# Changing a nanobody against a Pseudomonas phage tail assembly chaperone-like protein

The target is a phage tail assembly chaperone-like domain-containing protein from Pseudomonas.

Target sequence: MKKYIVFDESGALEARLLEGIHTIPVGAVPVTDELWNRTIQELDGVWKIDDNGLVIKDIPLVVIDQAALERAWRDRRIEDIKWLRERHRDEQDLQMTTTLTSSKFLELLAYMQALRDWPQSTEFPDQTERPVAPAWLTDDS

Starting nanobody, numbered sequentially along the chain: DVQLQASGGGSVQAGGSLRLSCVASQNIPSFGIFGWYRQVPGSQRERVALIRDGEITYAGSVEGRFTISRDNAKNSIYLQMNNLKPEDSAVYYCRAATVFTYWGQGTQVTVSS

A model of the two together, with the target as the first chain:
């Protein structure tokens, strides 16, 4: 059973047709069974025909949401470090000598606030402009 | 607090050169974001060049013409601007960002045709 694809005026996949079941219009493109199955199974892009008649998969940048990836990085970064704030507050409540100095704790709080505000900045989502962590936080101890 | 003092702006004809300097009032750590930004009235401030973790990034409009550098001994950040064009005219601001962000007051660059 021969398989065909119809492309619209913009060159995007409009319909998949089977000879013997559907009426095959003039301009329908014959495709292999492999390509036919790929157009059904692979949903990460838009199937198109180019100016040379080649069937291609166009994966638009809109499928890759850089802002969402950058928010996820920010959320994970906060989650990874918030225990340091919690420990410091517990140490204070217990009237213990704190593990972080007051100046390091201030830096931690400022960094966490910068992370919370990161999605609202004009530089977002440019990774080269991410909030700068305190040096002592990025070192392995 | 760290204070940043930007200087070296001025008026120059197209094709000319200027060197901007930004001097910090205290030692700036080797980590963080250090860069130059510019703003034309009525527009948003735009990044011109920055150094982050030893990596340098330039705006496409200035690449090949501008060079950012840092001299830790002098607590200074420089911007060498060559082959200046009228569209480079702006107020140039230096920035140092560690956990806290500091901005210089700006220095005017005017390029006439």
């Amino acid at each position: 059973m021969k398989k065909y694809i119809v492309f619209d005026e913009s060159g995007a996949l409009e319909a998949r047709l089977l000879e013997g079941i559907h009426t095959i219009p003039v301009g329908a493109v014959p495709v292999t069974d492999e390509l036919w199955n790929r157009t059904i199974q692979e949903l990460d892009g838009v199937w198109k025909i180019d100016d040379n008649g080649l069937v291609i998969k166009d994966i638009p940048l809109v499928v890759i949401d850089q802002a969402a990836l950058e928010r996820a990085w920010r959320d994970r970064r906060i989650e990874d470090i918030k225990w340091l704030r919690e420990r410091h507050r517990d140490e204070q409540d217990l009237q213990m000598t704190t593990t972080l100095t007051s100046s390091k704790f201030l830096e931690l709080l400022a960094y966490m606030q910068a992370l919370r505000d990161w999605p609202q900045s004009t530089e977002f989502p440019d990774q080269t402009e991410r909030p700068v962590a305190p040096a002592w936080l990025t070192d392995d101890s | 607090d760290v204070q940043l003092q930007a200087s070296g702006g001025g008026s120059v004809q197209a094709g000319g050169s200027l060197r901007l300097s930004c001097v910090a009032s205290q030692n700036i750590p080797s980590f963080g974001i250090f860069g130059w930004y510019r703003q034309v009235p009525g527009s948003q401030r735009e990044r011109v060049a920055l150094i982050r973790d030893g990596e340098i990034t330039y705006a496409g409009s200035v690449e090949g013409r501008f060079t950012i550098s840092r001299d830790n001994a002098k607590n200074s950040i420089y911007l060498q601007m060559n082959n200046l064009k009228p569209e480079d005219s702006a107020v140039y601001y230096c920035r140092a960002a560690t956990v806290f962000t500091y901005w210089g007051q700006g220095t005017q660059v005017t390029v006439s045709s």

All structures and binding changes here are computed predictions, not laboratory measurements.

## Round 1

Q: The binder's I33, in CDR1, packs against target E129 and V132. What does I33K do?

A: The modelled interaction gets stronger, and this becomes the current lead. K33 keeps both contacts and adds a salt bridge to E129 and a hydrogen bond to its backbone. Lysine probably suits the spot because its stem packs while its tip meets the acid.

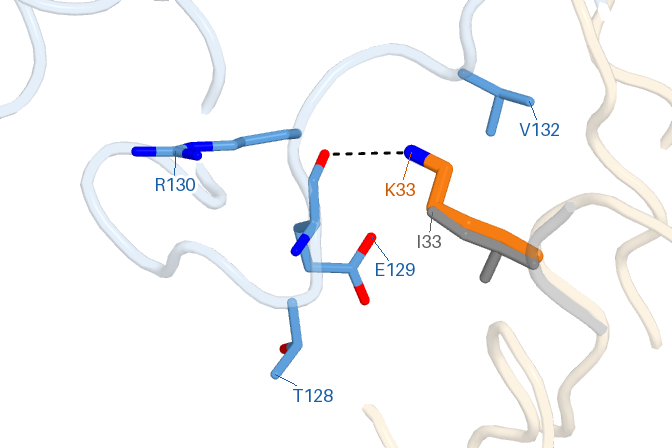
I33K near target E129 and V132, with the old side chain gray, the new one orange and the target blue. Each close-up shows one of several predicted models, with close polar atoms joined by dashes; the text goes by what most predictions agree on, which may be fewer bonds.

## Round 2

Q: K33 pairs with target E129. In CDR3, V99 rests on target E107, A110, Y111 and P134, and F100 on L106 and A110. How does K33F+V99S+F100W fare?

A: It scores far below the current lead, with no reliable pose. Losing lysine's charge, losing valine's nonpolar surface or adding tryptophan's bulk could each be responsible.

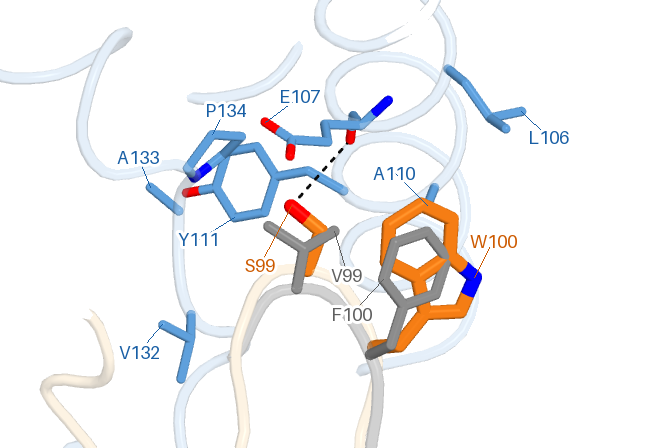
V99S+F100W near target L106, E107, A110 and Y111.

## Round 3

Q: G32, in CDR1, only grazes target V132. What about G32P?

A: The prediction is essentially unchanged, so the lead stays. P32 packs against V132 while binder F31 lets go of V132 and A135, perhaps an even trade.

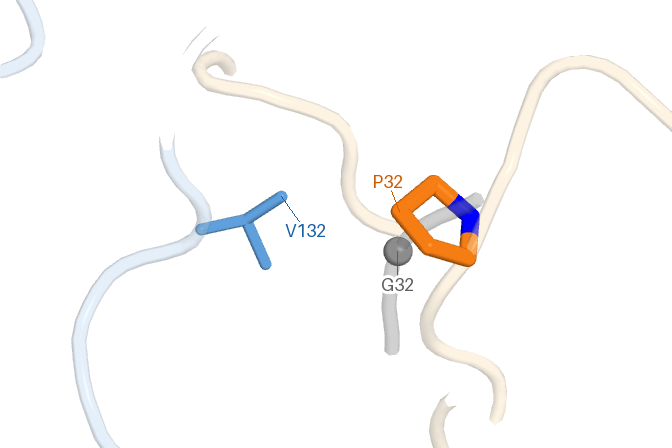
G32P beside target V132.

## Round 4

Q: G32 skims target V132, and CDR2's L50 leans on target T128. What follows from G32V+L50S?

A: The calculation strongly disfavors the pair and finds no dependable pose. Valine may crowd the loop, or serine may be too small to cover T128.

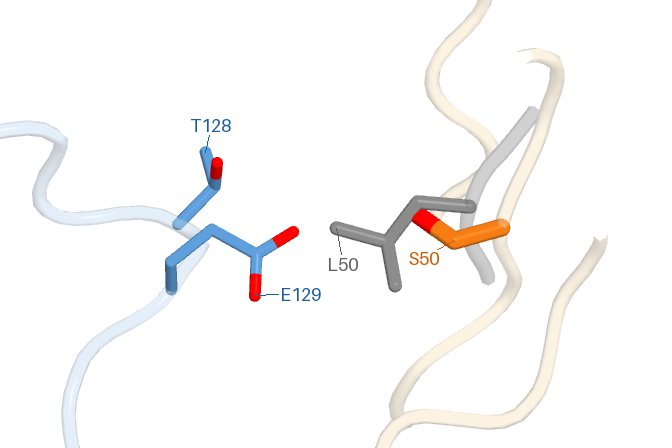
L50S near target T128 and E129, overlaid on the earlier design's pose.

## Round 5

Q: F100 lies against L106 and A110 of a target helix. Does F100Y matter?

A: It scores level with the current lead and is not kept. Y100 touches A110 but not L106, suggesting that either ring serves and the L106 contact is dispensable.

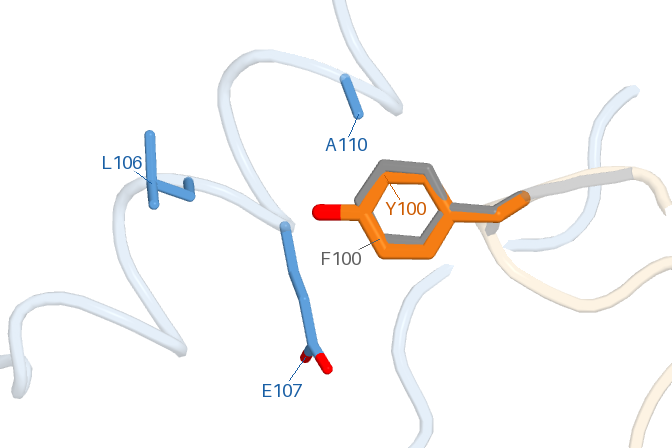
F100Y near target L106, E107 and A110.

## Round 6

Q: F31, in CDR1, covers target V132 and A135, while V99 meets E107, A110, Y111 and P134. How does F31I+V99I compare?

A: The modelled interaction gets weaker. I31 hardly reaches its partners, I99 keeps only E107 and P134, and F100 loses L106. Since F31's contacts vanish harmlessly in round 3, a poorer fit at 99 is the likelier cause, though it is not tested alone.

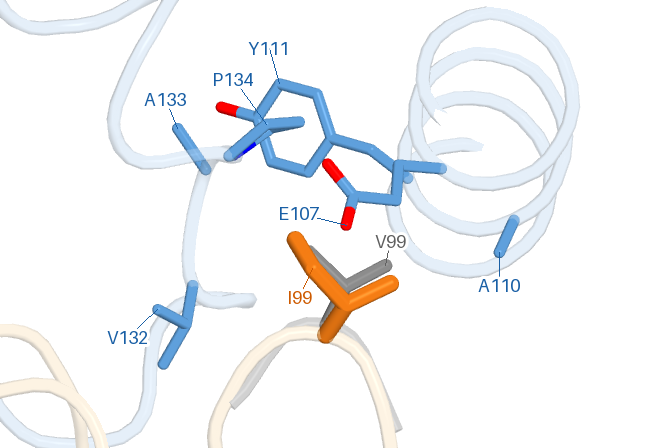
V99I among target E107, A110, Y111 and P134.

## Round 7

Q: F31 touches target V132 and A135, CDR2's R52 hydrogen-bonds to the backbone of T128 and R130, and CDR3's T98 brushes V132. What does F31Y+R52S+T98L do?

A: It scores far below the current lead, and the model cannot place it with confidence. Serine is probably too short to make arginine's backbone bonds, but the other changes may contribute.

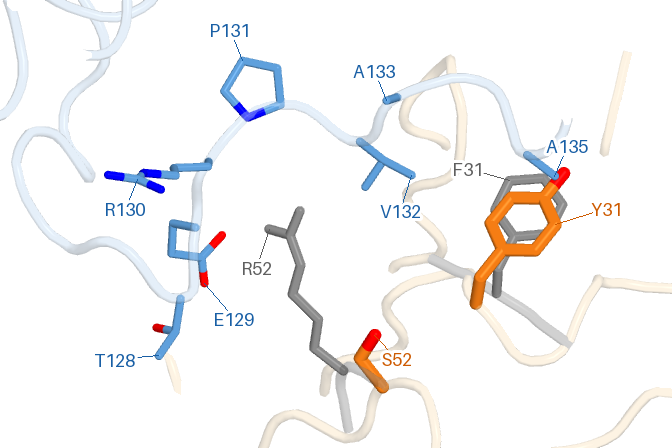
R52S+F31Y near target T128, R130, V132 and A135, overlaid on the earlier design's pose.

## Round 8

Q: G32 makes only glancing contact with target V132. What happens with G32L?

A: This change alone makes the modelled interaction much weaker, leaving no trustworthy pose. With glycine and proline both tolerated, the position may lack room for a projecting, branched side chain. That would also fit valine in round 4.

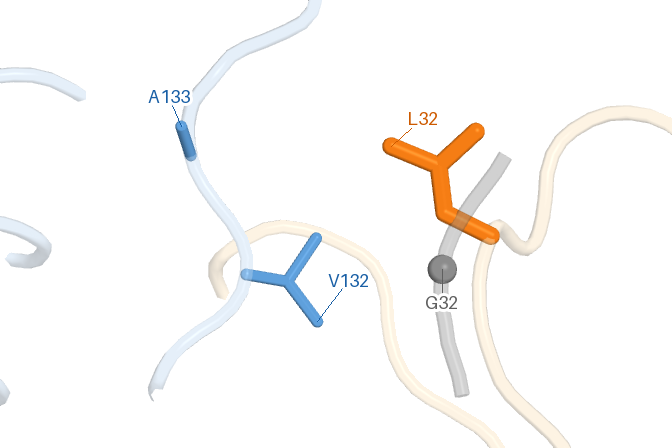
G32L near target V132 and A133.

## Round 9

Q: L50 rests on target T128, and CDR3's R95 forms a salt bridge with E129. How does L50H+R95K fare?

A: The calculation disfavors it. H50 still packs against T128, but K95 scarcely reaches E129, and F31 and K33 lose packing. Positive charge alone may be insufficient at 95, where arginine offers more reach and a broader tip.

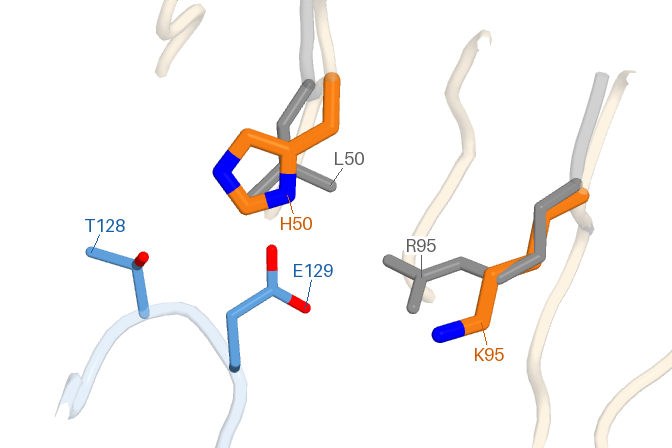
L50H+R95K near target T128 and E129.

## Round 10

Q: F34, in CDR1, has no lasting contact with the target. What about F34V?

A: The prediction hardly moves, and the lead stays. V34 also makes no steady contact. R95 gains a salt bridge to target E123 while F31 and K33 lose packing, shifts that may cancel out.

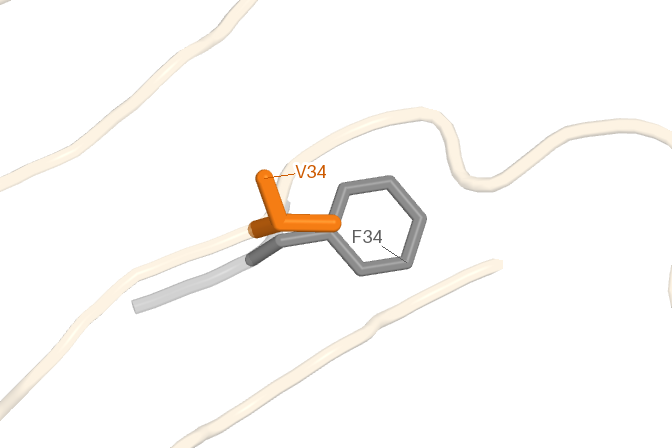
F34V, with no target residue close enough to draw.

## Round 11

Q: T57, in CDR2, makes no steady target contact, and T98 just brushes target V132. What does T57Y+T98N do?

A: It scores above the current lead and replaces it, carrying K33 along. Y57 reaches target T128 and N98 still only grazes V132, while F31 and K33 lose some packing. The ring's added contact is a plausible reason, but neither change is tested alone.

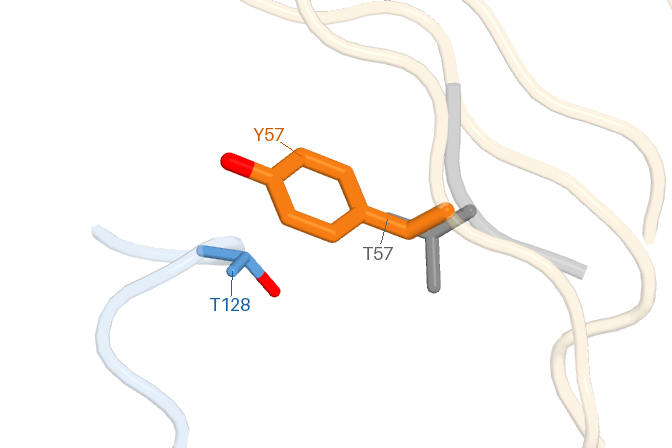
T57Y beside target T128.

## Round 12

Q: CDR2's E55 has no regular partner on the target, and F100 now touches only target A110. How does E55I+F100Y compare?

A: The calculation has no real preference, so neither change is kept. I55 makes no steady contact and Y100 holds A110, leaving the interface much as before.

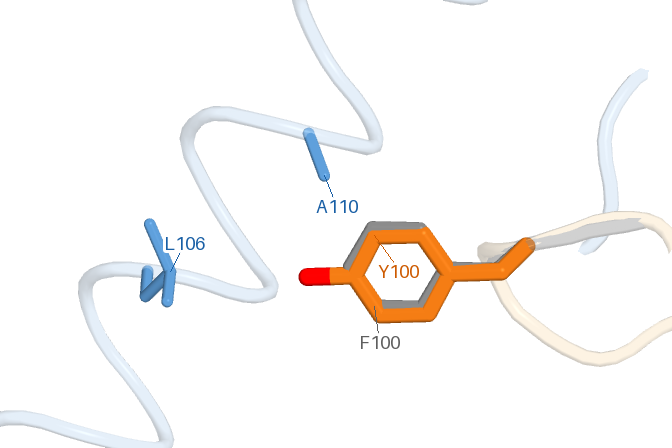
F100Y near target L106 and A110.

## Round 13

Q: K33 bridges to target E129, bonds to the backbone of E129 and R130, and touches V132. L50 meets T128, and N98 skims V132. What follows from K33W+L50Q+N98D?

A: The modelled interaction gets far weaker, with no settled pose. Removing a positive charge and adding a negative one probably suits this acidic loop poorly, and tryptophan may also crowd it.

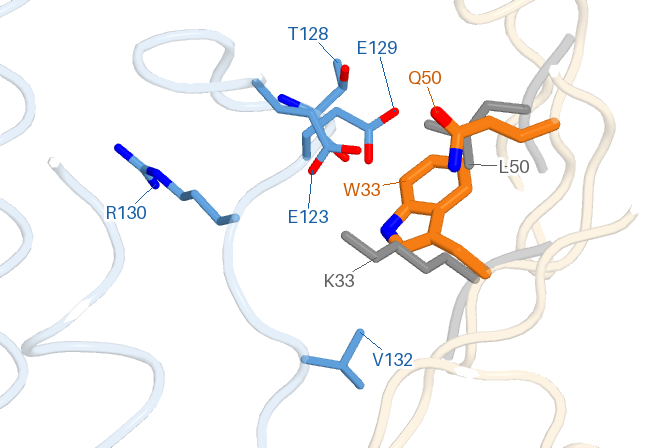
K33W+L50Q near target T128, E129 and R130, overlaid on the earlier design's pose.

## Round 14

Q: R95 now forms salt bridges with target E123 and E129, and V99 touches E107, A110 and P134. What does R95Q+V99I do?

A: It scores far below the current lead. Q95 has no steady contact, I99 loses A110, and K33 loses its bond to E129's backbone. Neutral glutamine cannot replace the salt bridges, which likely adds to any cost of I99.

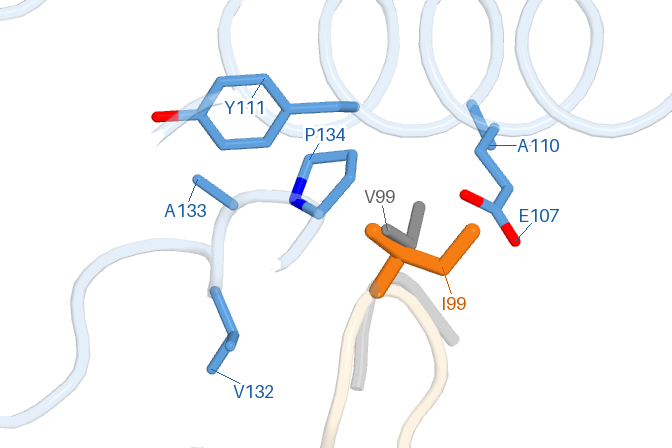
V99I near target E107, A110 and P134.

## Round 15

Q: L50 sits on target T128, R52 bonds to the backbone of T128, R130 and P131, and R95 pairs with E123 and E129. How does L50G+R52L+R95K fare?

A: The calculation heavily disfavors it and yields no convincing pose. Glycine has no side chain to pack, leucine's cannot hydrogen-bond, and lysine is shorter than arginine, so several losses may combine.

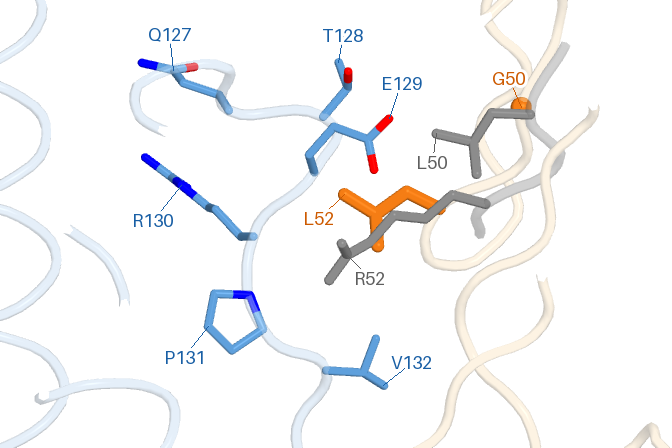
R52L+L50G near target T128, R130 and P131.

## Round 16

Q: R95 engages target E123 and E129, while N98 lightly touches V132. What about R95L+N98L?

A: The modelled interaction gets much weaker. L95 makes no steady contact and L98 only grazes V132. Extra packing by F31, R52 and F100 apparently cannot make up for the lost salt bridges.

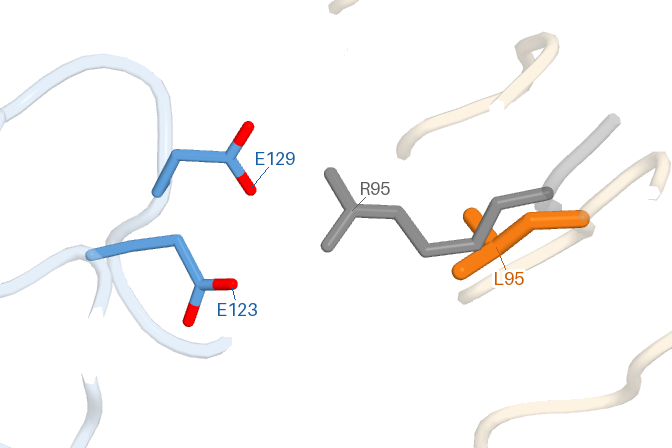
R95L near target E123 and E129.

## Round 17

Q: K33 holds target E129, R130 and V132, L50 covers T128, and N98 brushes V132. What does K33P+L50N+N98A do?

A: It scores far below the current lead, without a reliable pose. Proline offers neither lysine's charge nor its hydrogen bonds, a likely cost, though the more polar N50 may also matter.

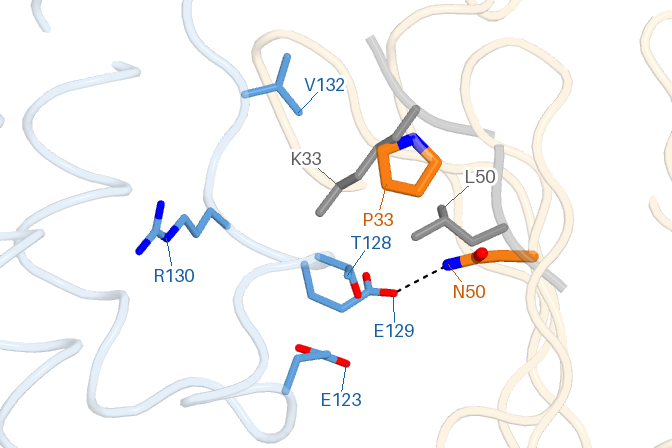
K33P+L50N near target T128, E129 and R130.

## Round 18

Q: G32 grazes target V132, F34 has no steady contact, and F100 touches target A110. How does G32P+F34V+F100Y compare?

A: The calculation favors it, and it becomes the current lead. P32 packs against V132, V34 stays out of contact and Y100 keeps A110. Binder K33 and framework Y37 gain packing on target E129, while R52 loses some contact with R130 and P131. Each change was neutral alone on an earlier lead, so they may work together or depend on the changes from round 11. The contacts do not settle which.

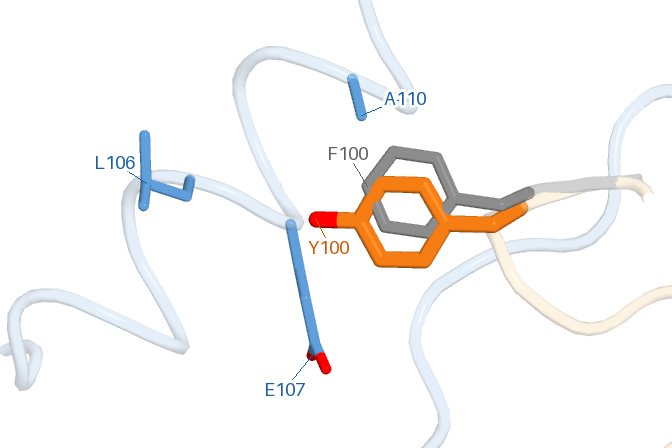
F100Y near target L106, E107 and A110.

## The resulting design

The overall best carries G32P+I33K+F34V+T57Y+T98N+F100Y. It scores far above the start, though its predicted interface is only moderately confident.

Final sequence: DVQLQASGGGSVQAGGSLRLSCVASQNIPSFPKVGWYRQVPGSQRERVALIRDGEIYYAGSVEGRFTISRDNAKNSIYLQMNNLKPEDSAVYYCRAANVYTYWGQGTQVTVSS

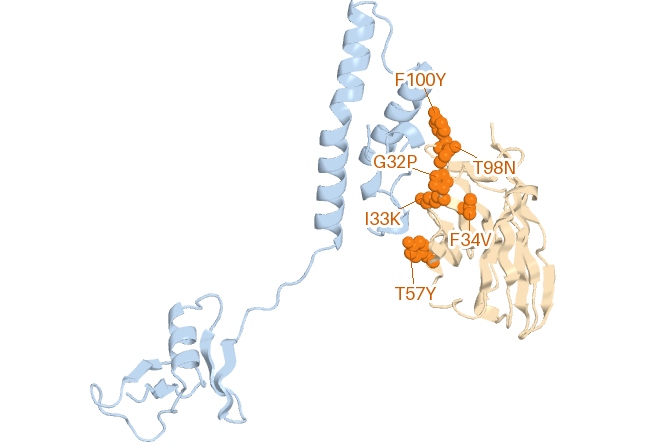
The final complex, with the target pale blue, the binder pale orange and side chains that differ from the start as orange spheres.

## What this target wants from a binder

The predictions favor positive charge around target E129. Binder K33, R95 and framework R47 form salt bridges to it, R47 also pairs with target D126, and Y37 adds a hydrogen bond. Only K33's benefit is shown by a single change, and positions 37 and 47 are never varied.

Along the same target loop, the favored design uses R52 to hydrogen-bond to the backbone of T128 and R130, L50 and Y57 to pack on T128, and compact P32 to meet V132. Against the target helix, the predictions favor a small nonpolar valine at 99, between A110, Y111 and nearby P134, and accept phenylalanine or tyrosine at 100.

They disfavor leucine at 32 and every tested variant that replaces K33, L50, R52, R95 or V99. Those five are only replaced alongside other changes, so their individual importance remains an inference.